The target is a polymerase nucleotidyl transferase domain-containing protein, possibly a single domain of it.

Target sequence: METTDRIYSARAAYAALLESSLKRVVTVLSGLEGIKRISLVGSYARGRADLFTDLDILVVMDTDLSFIDRLRMLYPLLALPVDLDLLCYTPGELERMQDRPFIKHLRREEVVLYETSTS

Starting nanobody, numbered sequentially along the chain: QVQLVESGGGLVRPGGSLRLSCAASGSISSFFYMGWYRQAPGKQRELVARIIIFGVTYYADSVKGRFTISRDNAKNAVYLQMNSLKPEDTAVYYCNAQRGLFLPVNYWGQGTQVTVSS

Folding the sequences together gives this model.
Amino acid sequence: METTDRIYSARAAYAALLESSLKRVVTVLSGLEGIKRISLVGSYARGRADLFTDLDILVVMDTDLSFIDRLRMLYPLLALPVDLDLLCYTPGELERMQDRPFIKHLRREEVVLYETSTS
Amino acid sequence: QVQLVESGGGLVRPGGSLRLSCAASGSISSFFYMGWYRQAPGKQRELVARIIIFGVTYYADSVKGRFTISRDNAKNAVYLQMNSLKPEDTAVYYCNAQRGLFLPVNYWGQGTQVTVSS
Repeated sequence: METTDRIYSARAAYAALLESSLKRVVTVLSGLEGIKRISLVGSYARGRADLFTDLDILVVMDTDLSFIDRLRMLYPLLALPVDLDLLCYTPGELERMQDRPFIKHLRREEVVLYETSTS
Repeated sequence: QVQLVESGGGLVRPGGSLRLSCAASGSISSFFYMGWYRQAPGKQRELVARIIIFGVTYYADSVKGRFTISRDNAKNAVYLQMNSLKPEDTAVYYCNAQRGLFLPVNYWGQGTQVTVSS
């Protein structure tokens, strides 16, 4: 009983930490120039918060930076108390890859947290 | 522990409008999702509209452009403005709120009837 209560309390505390971290991701990244969309993907998008896995975030932004340089720019902005996996694509890259199974899977499971208006 | 009470349903002619309200017994500012589902007789319950804590909205294709969801944290309420109503919109409409995303707890209202008929 006590061990079970401690596990539930730890899971609840971690879930709250994930939620506060998610709010910080949206707040910080939505302020960056070129950001078009910020989404939760992966196992947390499917509601598996008790797995203690990384927080998986898809960022869509206009940028001339290489894929690696985007991550080098973004990761230092997000000093989170949870593990974070970022994917950062441009809108054009996502369009060109739209038929790839991995991208289709991301799009199907995506929980959009922030999106700019398109004109 | 949070109770959701829907209001604003009724009988309306095709092309008419209704505004549904969902009053919460407590603060809604921490709810990750709030939204509206509907269920017609003999059909499965379906998501109609949803708004997340950050303000992003979702609409079922069948209602896009006609329905608008909004939330008012100060009044602890969520609204569904339904315009250009059609007979196929006839259903019981349920308010839903989800506290948290990662360890979700869902709350449901008891539903309000919307009937679109000549």

All structures here are predicted, and every statement about binding rests on computed assessments of their interfaces rather than on measurement.

## Variant 1: positions 52, 99 and 101

The starting nanobody receives p.Ile52Asn in CDR2 and p.Arg99Glu and p.Leu101Phe in CDR3. Its Ile52 packs against target Leu113, Arg99 has no consistent partner, and Leu101 only grazes target Glu19, Leu22 and Leu40. The variant scores above the starting design and becomes the parent, the design on which further substitutions are made.

Asn52 hydrogen-bonds to the backbone of target Leu113. Phe101 rests against target Leu40 and Val111, and its backbone hydrogen-bonds to target Glu19. Glu99 remains unengaged, and binder Phe102 loses contact with target Leu40. The hydrogen bonds and fuller hydrophobic packing plausibly help, although no substitution can be credited alone.

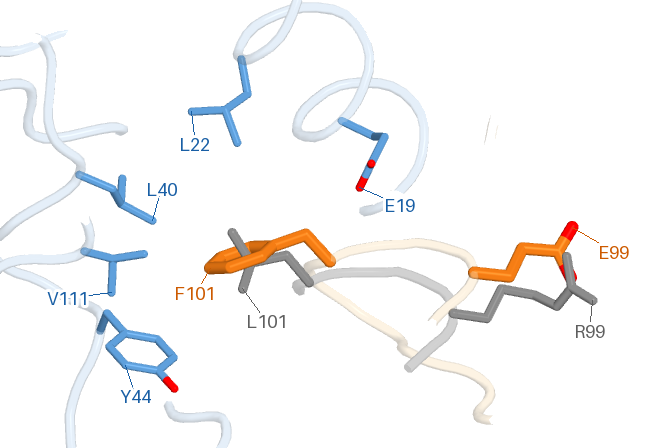
The p.Leu101Phe and p.Arg99Glu substitutions with target Glu19, Leu40 and Val111, showing old side chains in gray, new ones in orange and target residues in blue. The close-ups each come from a single predicted structure, whose polar contacts are dashed; the text follows the consensus of the predictions, so the two can differ.

## Variant 2: tyrosines at 32 and 52

Here p.Phe32Tyr in CDR1 accompanies p.Asn52Tyr. The parent's Phe32 lies against target Leu22, while Asn52 bonds to the target's Leu113 backbone. The pair is predicted to diminish binding sharply and is dropped. No reliable binding geometry emerges, so new contacts cannot be assigned. A hydroxyl may be unwelcome beside leucine, or a ring may not fit where the short amide sits.

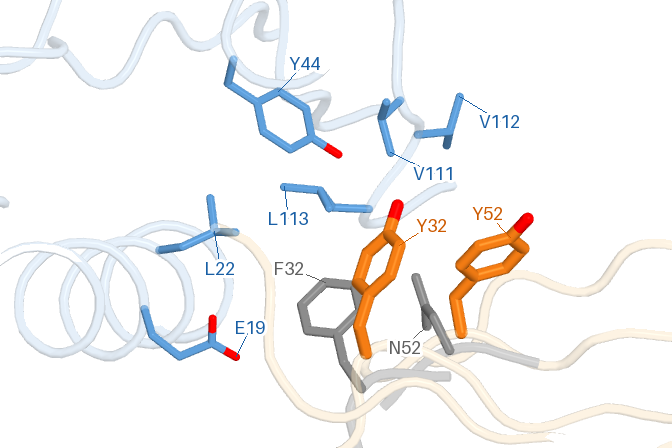
The p.Phe32Tyr and p.Asn52Tyr substitutions with target Leu22, Val112 and Leu113.

## Variant 3: isoleucine at 32, aspartate at 52

The substitutions p.Phe32Ile and p.Asn52Asp alter the same contacts, with target Leu22 and Leu113. This variant scores far below the parent, and its placement is uncertain. Aspartate resembles asparagine in shape but normally cannot donate a side-chain hydrogen bond, which could matter if the partner is a backbone carbonyl. Losing the Phe32 ring may also contribute.

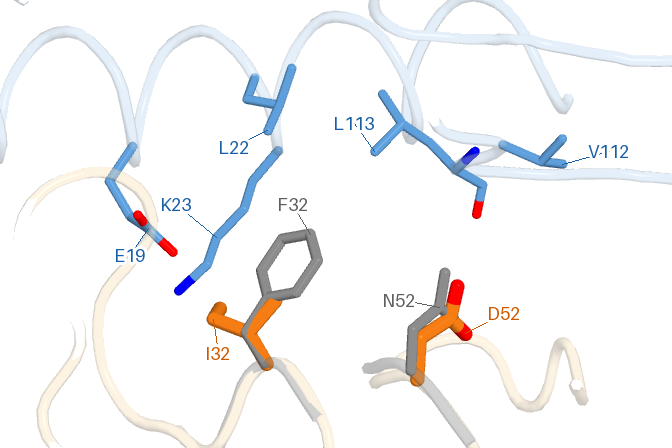
The p.Phe32Ile and p.Asn52Asp substitutions, superposed on the parent's pose, with target Leu22 and Leu113.

## Variant 4: positions 33, 54 and 103

This variant combines p.Tyr33Phe, p.Phe54Leu and p.Leu103Arg. In the parent, Tyr33 brushes target Val111, Phe54 packs against target Lys23, Val26 and Leu113, and Leu103 meets target Ala15. A much weaker binder is expected, and the parent stands. The complex is not modelled convincingly; a smaller side chain at 54 and a charge beside a nonpolar contact are both possible causes.

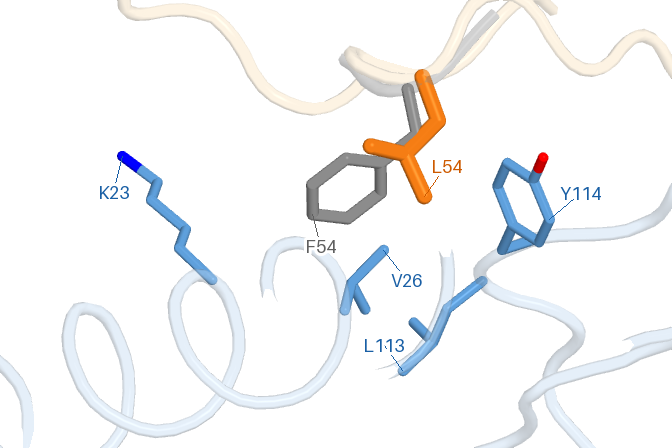
The p.Phe54Leu substitution, superposed on the parent's pose, with target Lys23, Val26 and Leu113.

## Variant 5: positions 100 and 102

CDR3 takes p.Gly100Arg and p.Phe102Trp. Binder Gly100 lies at the edge of target Glu19, whereas Phe102 nestles among target Leu18, Glu19, Leu22 and Leu55. The variant underperforms severely in silico and is set aside. Arginine could in principle pair with the glutamate, but no dependable complex is predicted. Enlarging both residues at once may disturb the fit of the loop.

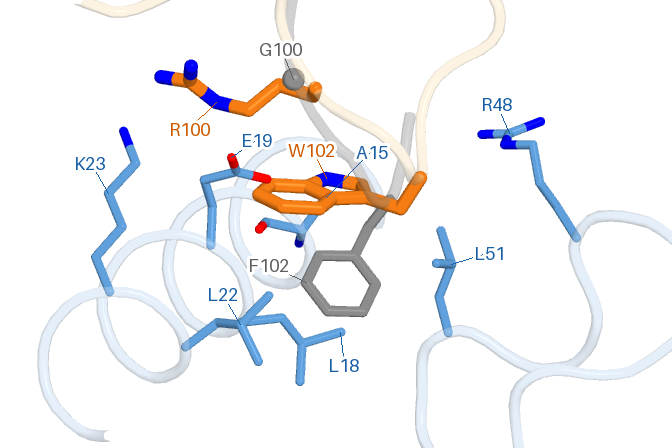
The p.Phe102Trp and p.Gly100Arg substitutions, superposed on the parent's pose, with target Leu18, Glu19 and Leu22.

## Variant 6: positions 54 and 102

With p.Phe54Pro and p.Phe102Ser, the binder exchanges the ring facing target Lys23, Val26 and Leu113 and the ring facing target Leu18, Glu19, Leu22 and Leu55. The result is a far poorer predicted binder than the parent, with no settled orientation. Neither replacement offers comparable nonpolar surface, so both patches are probably left underfilled, and proline may also constrain CDR2.

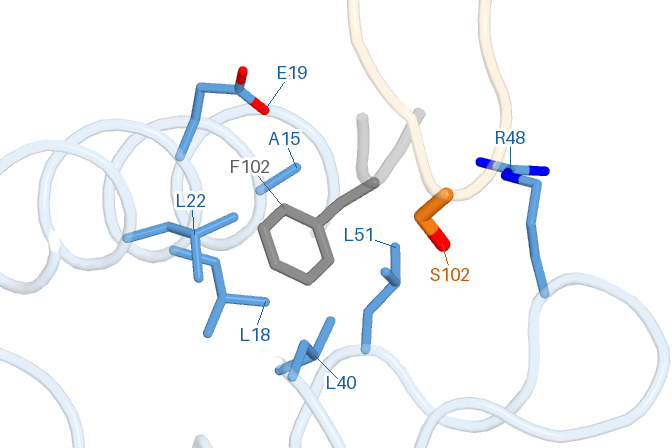
The p.Phe102Ser substitution, superposed on the parent's pose, with target Leu18, Glu19 and Leu22.

## Variant 7: positions 32, 52 and 101

The substitutions are p.Phe32Leu, p.Asn52Ser and p.Phe101Leu. The parent's Phe32 touches target Leu22, Asn52 bonds to target Leu113, and Phe101 engages target Glu19, Leu40 and Val111. Together the changes are predicted to diminish binding greatly, and none is kept. The binding mode is unresolved. Because the starting design accommodates Leu101, that reversion alone seems an unlikely explanation.

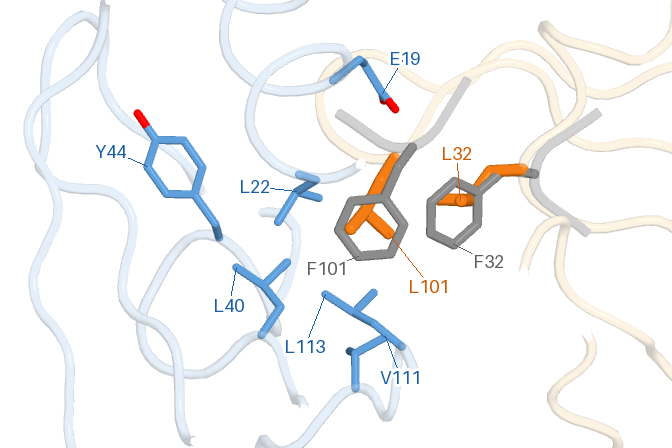
The p.Phe101Leu and p.Phe32Leu substitutions with target Leu22, Leu40 and Val111.

## Variant 8: positions 32, 53 and 100

Now p.Phe32Leu joins p.Ile53Val and p.Gly100Ala. Besides the packing of Phe32 on target Leu22, the old residues offer only glancing contacts, Ile53 with target Lys23 and Gly100 with target Glu19. The variant scores far below the parent and cannot be positioned reliably. Modest as the changes are, their recurring feature is replacement of Phe32, which suggests that its ring matters without proving it.

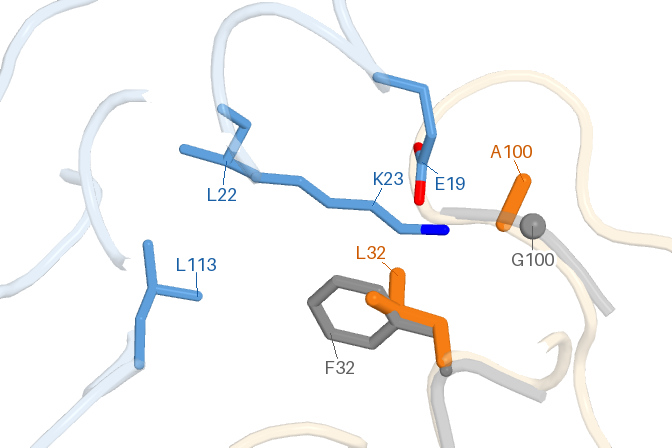
The p.Phe32Leu and p.Gly100Ala substitutions with target Glu19, Leu22 and Lys23.

## Variant 9: tryptophan at 103

The single substitution p.Leu103Trp replaces a binder side chain resting on target Ala15. It underperforms the parent in silico, so leucine stays. Trp103 keeps that contact and reaches target Leu18 and Ala49, while binder Ile53 settles against target Lys23. These contacts do not explain the decline, and they show that touching more of the target need not improve a design.

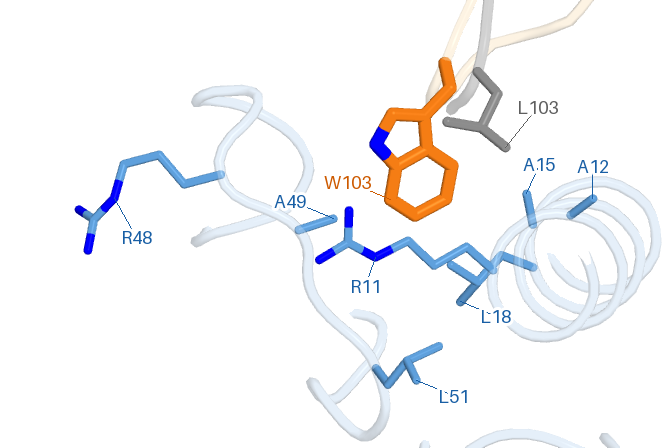
The p.Leu103Trp substitution with target Ala15, Leu18 and Ala49.

## Variant 10: positions 32, 33 and 102

This variant carries p.Phe32Ala, p.Tyr33Lys and p.Phe102Tyr. The parent's Phe32 meets target Leu22, Tyr33 skims target Val111, and Phe102 occupies the patch around target Leu18 and Leu55. It is expected to be a much weaker binder and is discarded. No trustworthy arrangement is found, perhaps because a ring disappears while a charge and a hydroxyl arrive beside hydrophobic surface.

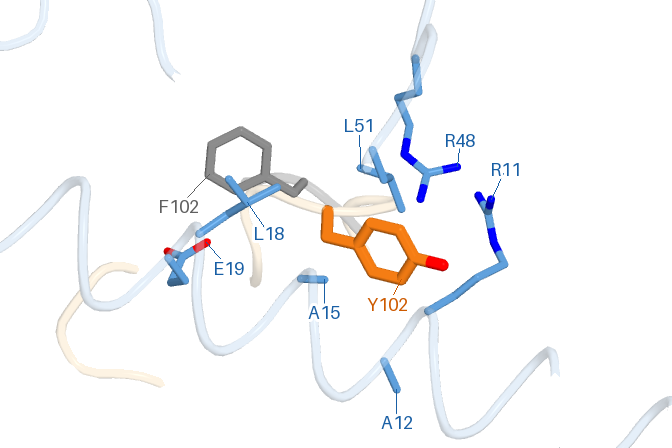
The p.Phe102Tyr substitution, superposed on the parent's pose, with target Ala15, Leu18 and Glu19.

## Variant 11: serine at 54

On its own, p.Phe54Ser replaces the binder ring lying against target Lys23, Val26 and Leu113. Predicted binding diminishes steeply, and the parent is retained. Ser54 hydrogen-bonds to the target's Leu113 backbone and touches target Tyr114, but the helix contacts with Lys23 and Val26 vanish, as does the packing of binder Phe32 on target Leu22. A hydrogen bond apparently cannot replace a large side chain bridging helix and strand.

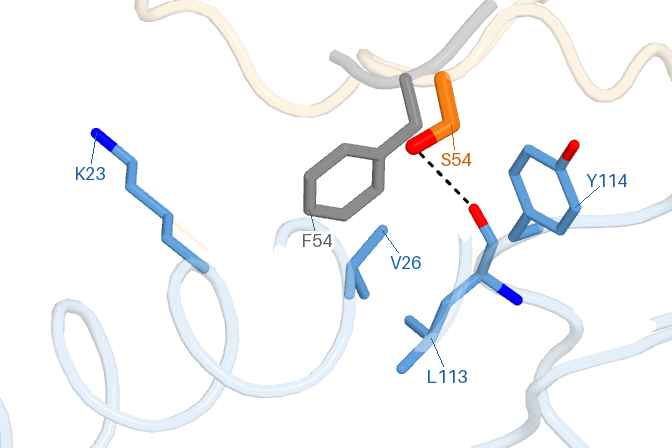
The p.Phe54Ser substitution with target Lys23, Val26, Leu113 and Tyr114.

## Variant 12: isoleucines at 54 and 101

The pair p.Phe54Ile and p.Phe101Ile affects the binder's contacts with target Lys23, Val26 and Leu113, and with target Glu19, Leu40 and Val111, respectively. The variant scores far below the parent and yields no credible complex. Hydrophobicity alone seems insufficient, since branched isoleucine lacks the reach and flat face of a ring, although the two effects cannot be separated.

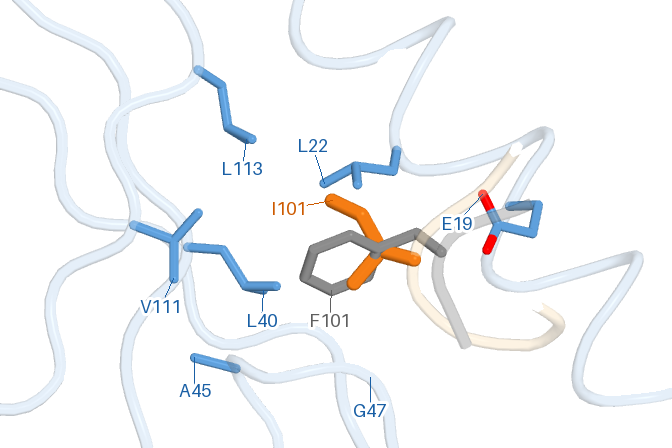
The p.Phe101Ile substitution with target Glu19, Leu40 and Val111.

## Variant 13: positions 33, 102 and 103

Here p.Tyr33Phe, p.Phe102Tyr and p.Leu103Phe are combined. Binder Tyr33 sits loosely by target Val111, Phe102 packs on target Leu18, Glu19, Leu22 and Leu55, and Leu103 on target Ala15. This is a far poorer predicted binder, leaving the parent in place. Its orientation is indeterminate. As in variant 10, a hydroxyl at 102 may be costly among leucines, though added bulk at 103 could also contribute.

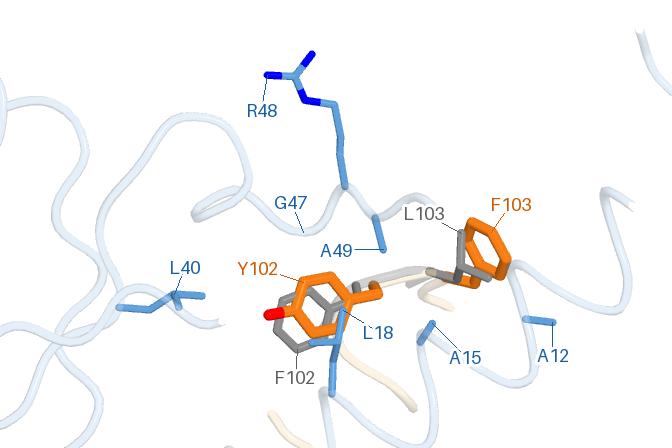
The p.Phe102Tyr and p.Leu103Phe substitutions with target Ala15, Leu18 and Leu40.

## Variant 14: isoleucine at 102

The substitution p.Phe102Ile isolates the binder residue that contacts target Leu18, Glu19, Leu22 and Leu55. The variant scores below the parent and is not adopted. Ile102 packs against target Ala15, Leu18, Glu19 and Tyr44, and its backbone hydrogen-bonds to Glu19. Target Leu55 is no longer touched by this residue, and target Leu22 loses both it and binder Phe32. The shorter side chain probably fills the site less well.

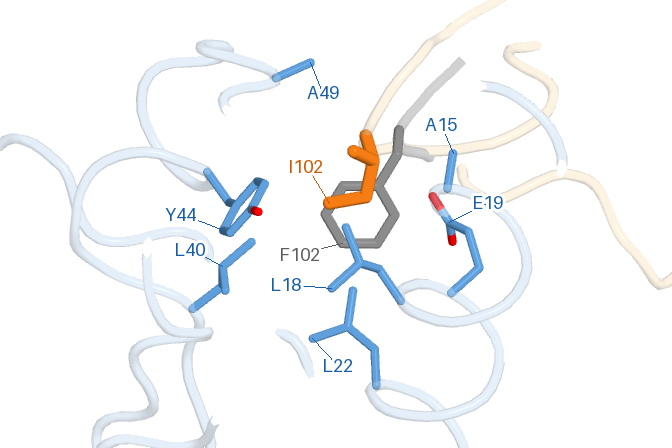
The p.Phe102Ile substitution with target Ala15, Leu18, Glu19, Leu22 and Tyr44.

## Variant 15: alanine at 56

In CDR2, p.Val56Ala shortens a side chain that packs against target Tyr114. The change is predicted to boost binding, and this variant becomes the parent. Ala56 makes only light contact with target Val112, Leu113 and Tyr114. The gain is not evident from the contacts, but a smaller residue may let the loop sit more comfortably along the strand.

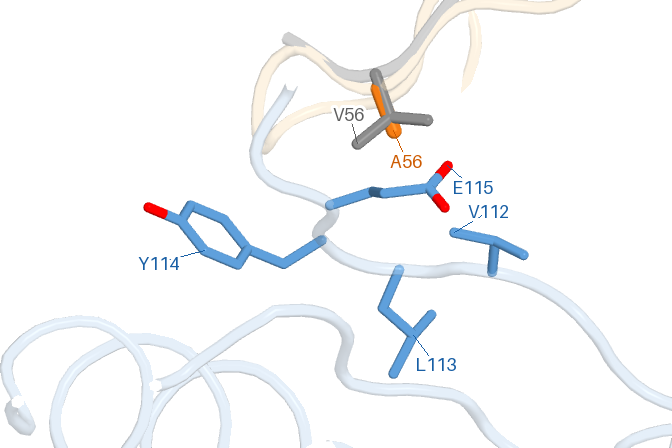
The p.Val56Ala substitution with target Val112, Leu113 and Tyr114.

## Variant 16: serine at 52

The new parent receives p.Asn52Ser, at the residue that hydrogen-bonds to the target's Leu113 backbone. The variant underperforms by a wide margin in silico, so asparagine remains. Ser52 merely grazes target Leu113 and the bond is absent. Serine is probably too short to bond or to pack as the original isoleucine does, which could also account for variant 7.

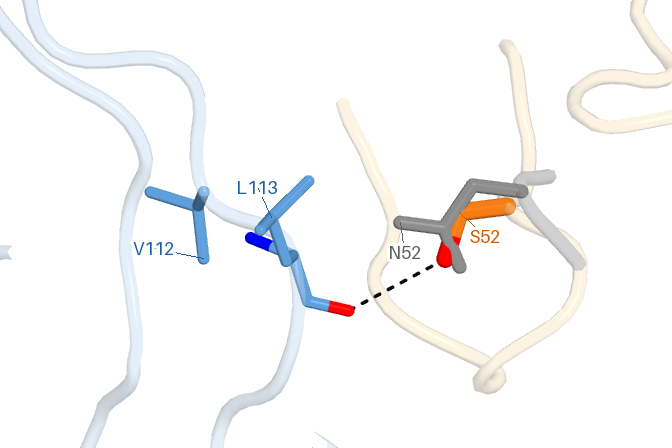
The p.Asn52Ser substitution with target Val112 and Leu113.

## Variant 17: threonine at 105

The substitution p.Val105Thr concerns a CDR3 residue with no persistent target partner. It scores about level with the parent and is not carried forward. Thr105 also stays clear of the target, although binder Ile53 gains packing against target Lys23. A similarly shaped replacement away from the interface would be expected to matter little.

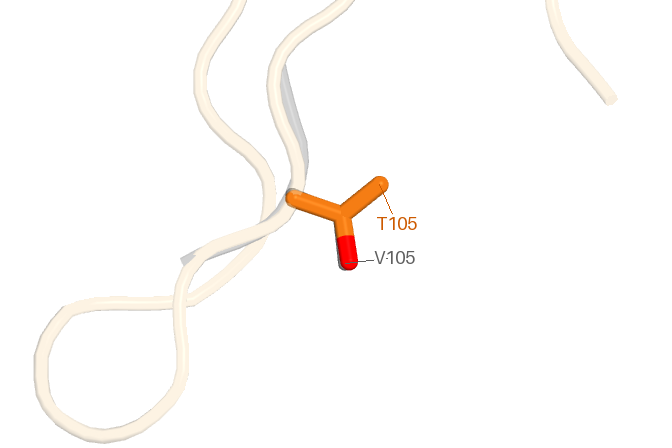
The p.Val105Thr substitution, with no target residue near enough to be drawn.

## Variant 18: positions 56, 101 and 102

This variant brings together p.Ala56Trp, p.Phe101Val and p.Phe102Trp. The parent's Ala56 skims target residues 112 to 114, Phe101 engages target Glu19, Leu40 and Val111, and Phe102 meets target Leu18, Glu19, Leu22, Tyr44 and Leu55. A weaker binder is expected, and the parent is kept.

Trp56 packs on target Val112, Leu113 and Glu115, and Trp102 adds target Leu40 to its predecessor's contacts, so tryptophan can fit here despite variant 5. Binder Ile53 also gains target Lys23. Val101, however, packs only on target Tyr44 and lacks the backbone bond to target Glu19. That loss, or bulk at 56, may outweigh the added packing.

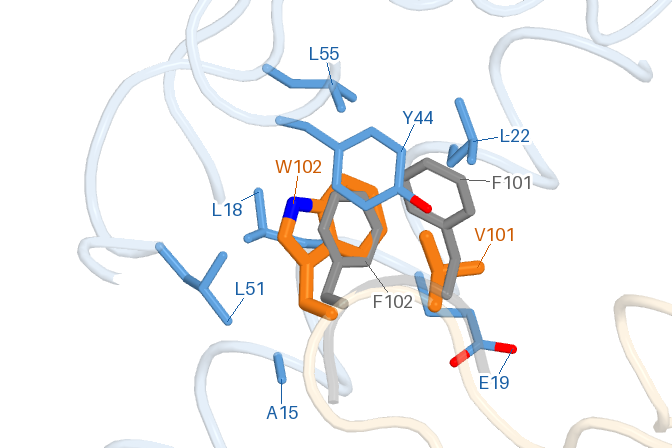
The p.Phe102Trp and p.Phe101Val substitutions with target Leu18, Glu19, Leu22, Tyr44 and Leu55.

## Variant 19: positions 54 and 100

The substitutions p.Phe54Trp and p.Gly100Tyr replace the binder ring against target Lys23, Val26 and Leu113 and the glycine bordering target Glu19. The variant outperforms the parent in silico, and both are retained.

Trp54 keeps the same partners with a broader ring, and Tyr100 packs against target Glu19. Binder Phe102 gains a backbone hydrogen bond to that glutamate, while Leu103 loses contact with target Arg11. Fuller coverage of the helix is a plausible reason, but either substitution could be responsible.

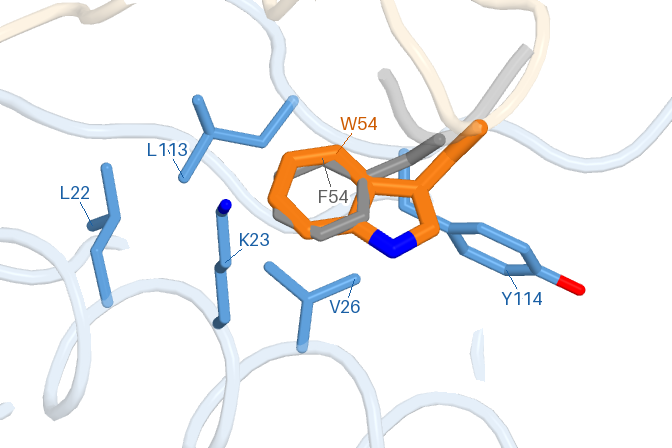
The p.Phe54Trp substitution with target Lys23, Val26 and Leu113.

## The resulting design and the target's preferences

Variant 19 is the best design overall, scoring far above the starting nanobody with a confidently predicted interface. It carries p.Ile52Asn, p.Phe54Trp, p.Val56Ala, p.Arg99Glu, p.Gly100Tyr and p.Leu101Phe.

Final sequence: QVQLVESGGGLVRPGGSLRLSCAASGSISSFFYMGWYRQAPGKQRELVARINIWGATYYADSVKGRFTISRDNAKNAVYLQMNSLKPEDTAVYYCNAQEYFFLPVNYWGQGTQVTVSS

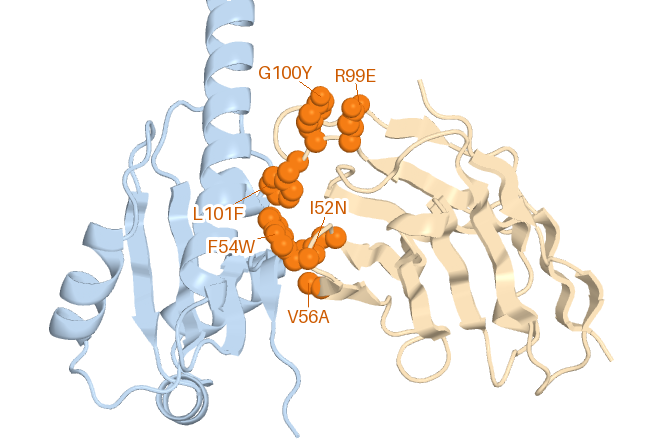
The whole final complex, with the target in pale blue, the binder in pale orange and side chains that differ from the start as orange spheres.

The predictions favor a binder that covers the target's largely hydrophobic helix and strand surface with aromatic rings, secured by hydrogen bonds involving backbone atoms. Binder position 54 calls for phenylalanine or tryptophan, spanning target Lys23, Val26 and Leu113. Position 102 suits phenylalanine, which finally packs on target Ala15, Leu18, Glu19, Leu22 and Tyr44. Phe101 covers target Leu40 and Val111, and the backbones of both 101 and 102 bond to target Glu19, against which Tyr100 rests. Phe32, on target Leu22 and Leu113, also appears worth keeping, although it is never changed alone.

Elsewhere the models prefer smaller side chains: asparagine at binder position 52 to reach the target's Leu113 backbone, alanine at 56 beside the strand, and leucine at 103 against target Ala12 and Ala15. They disfavor serine at 52 or 54, isoleucine at 102 and tryptophan at 103. Less certainly, they argue against tyrosine at 102 and against giving up the rings at 32 and 101.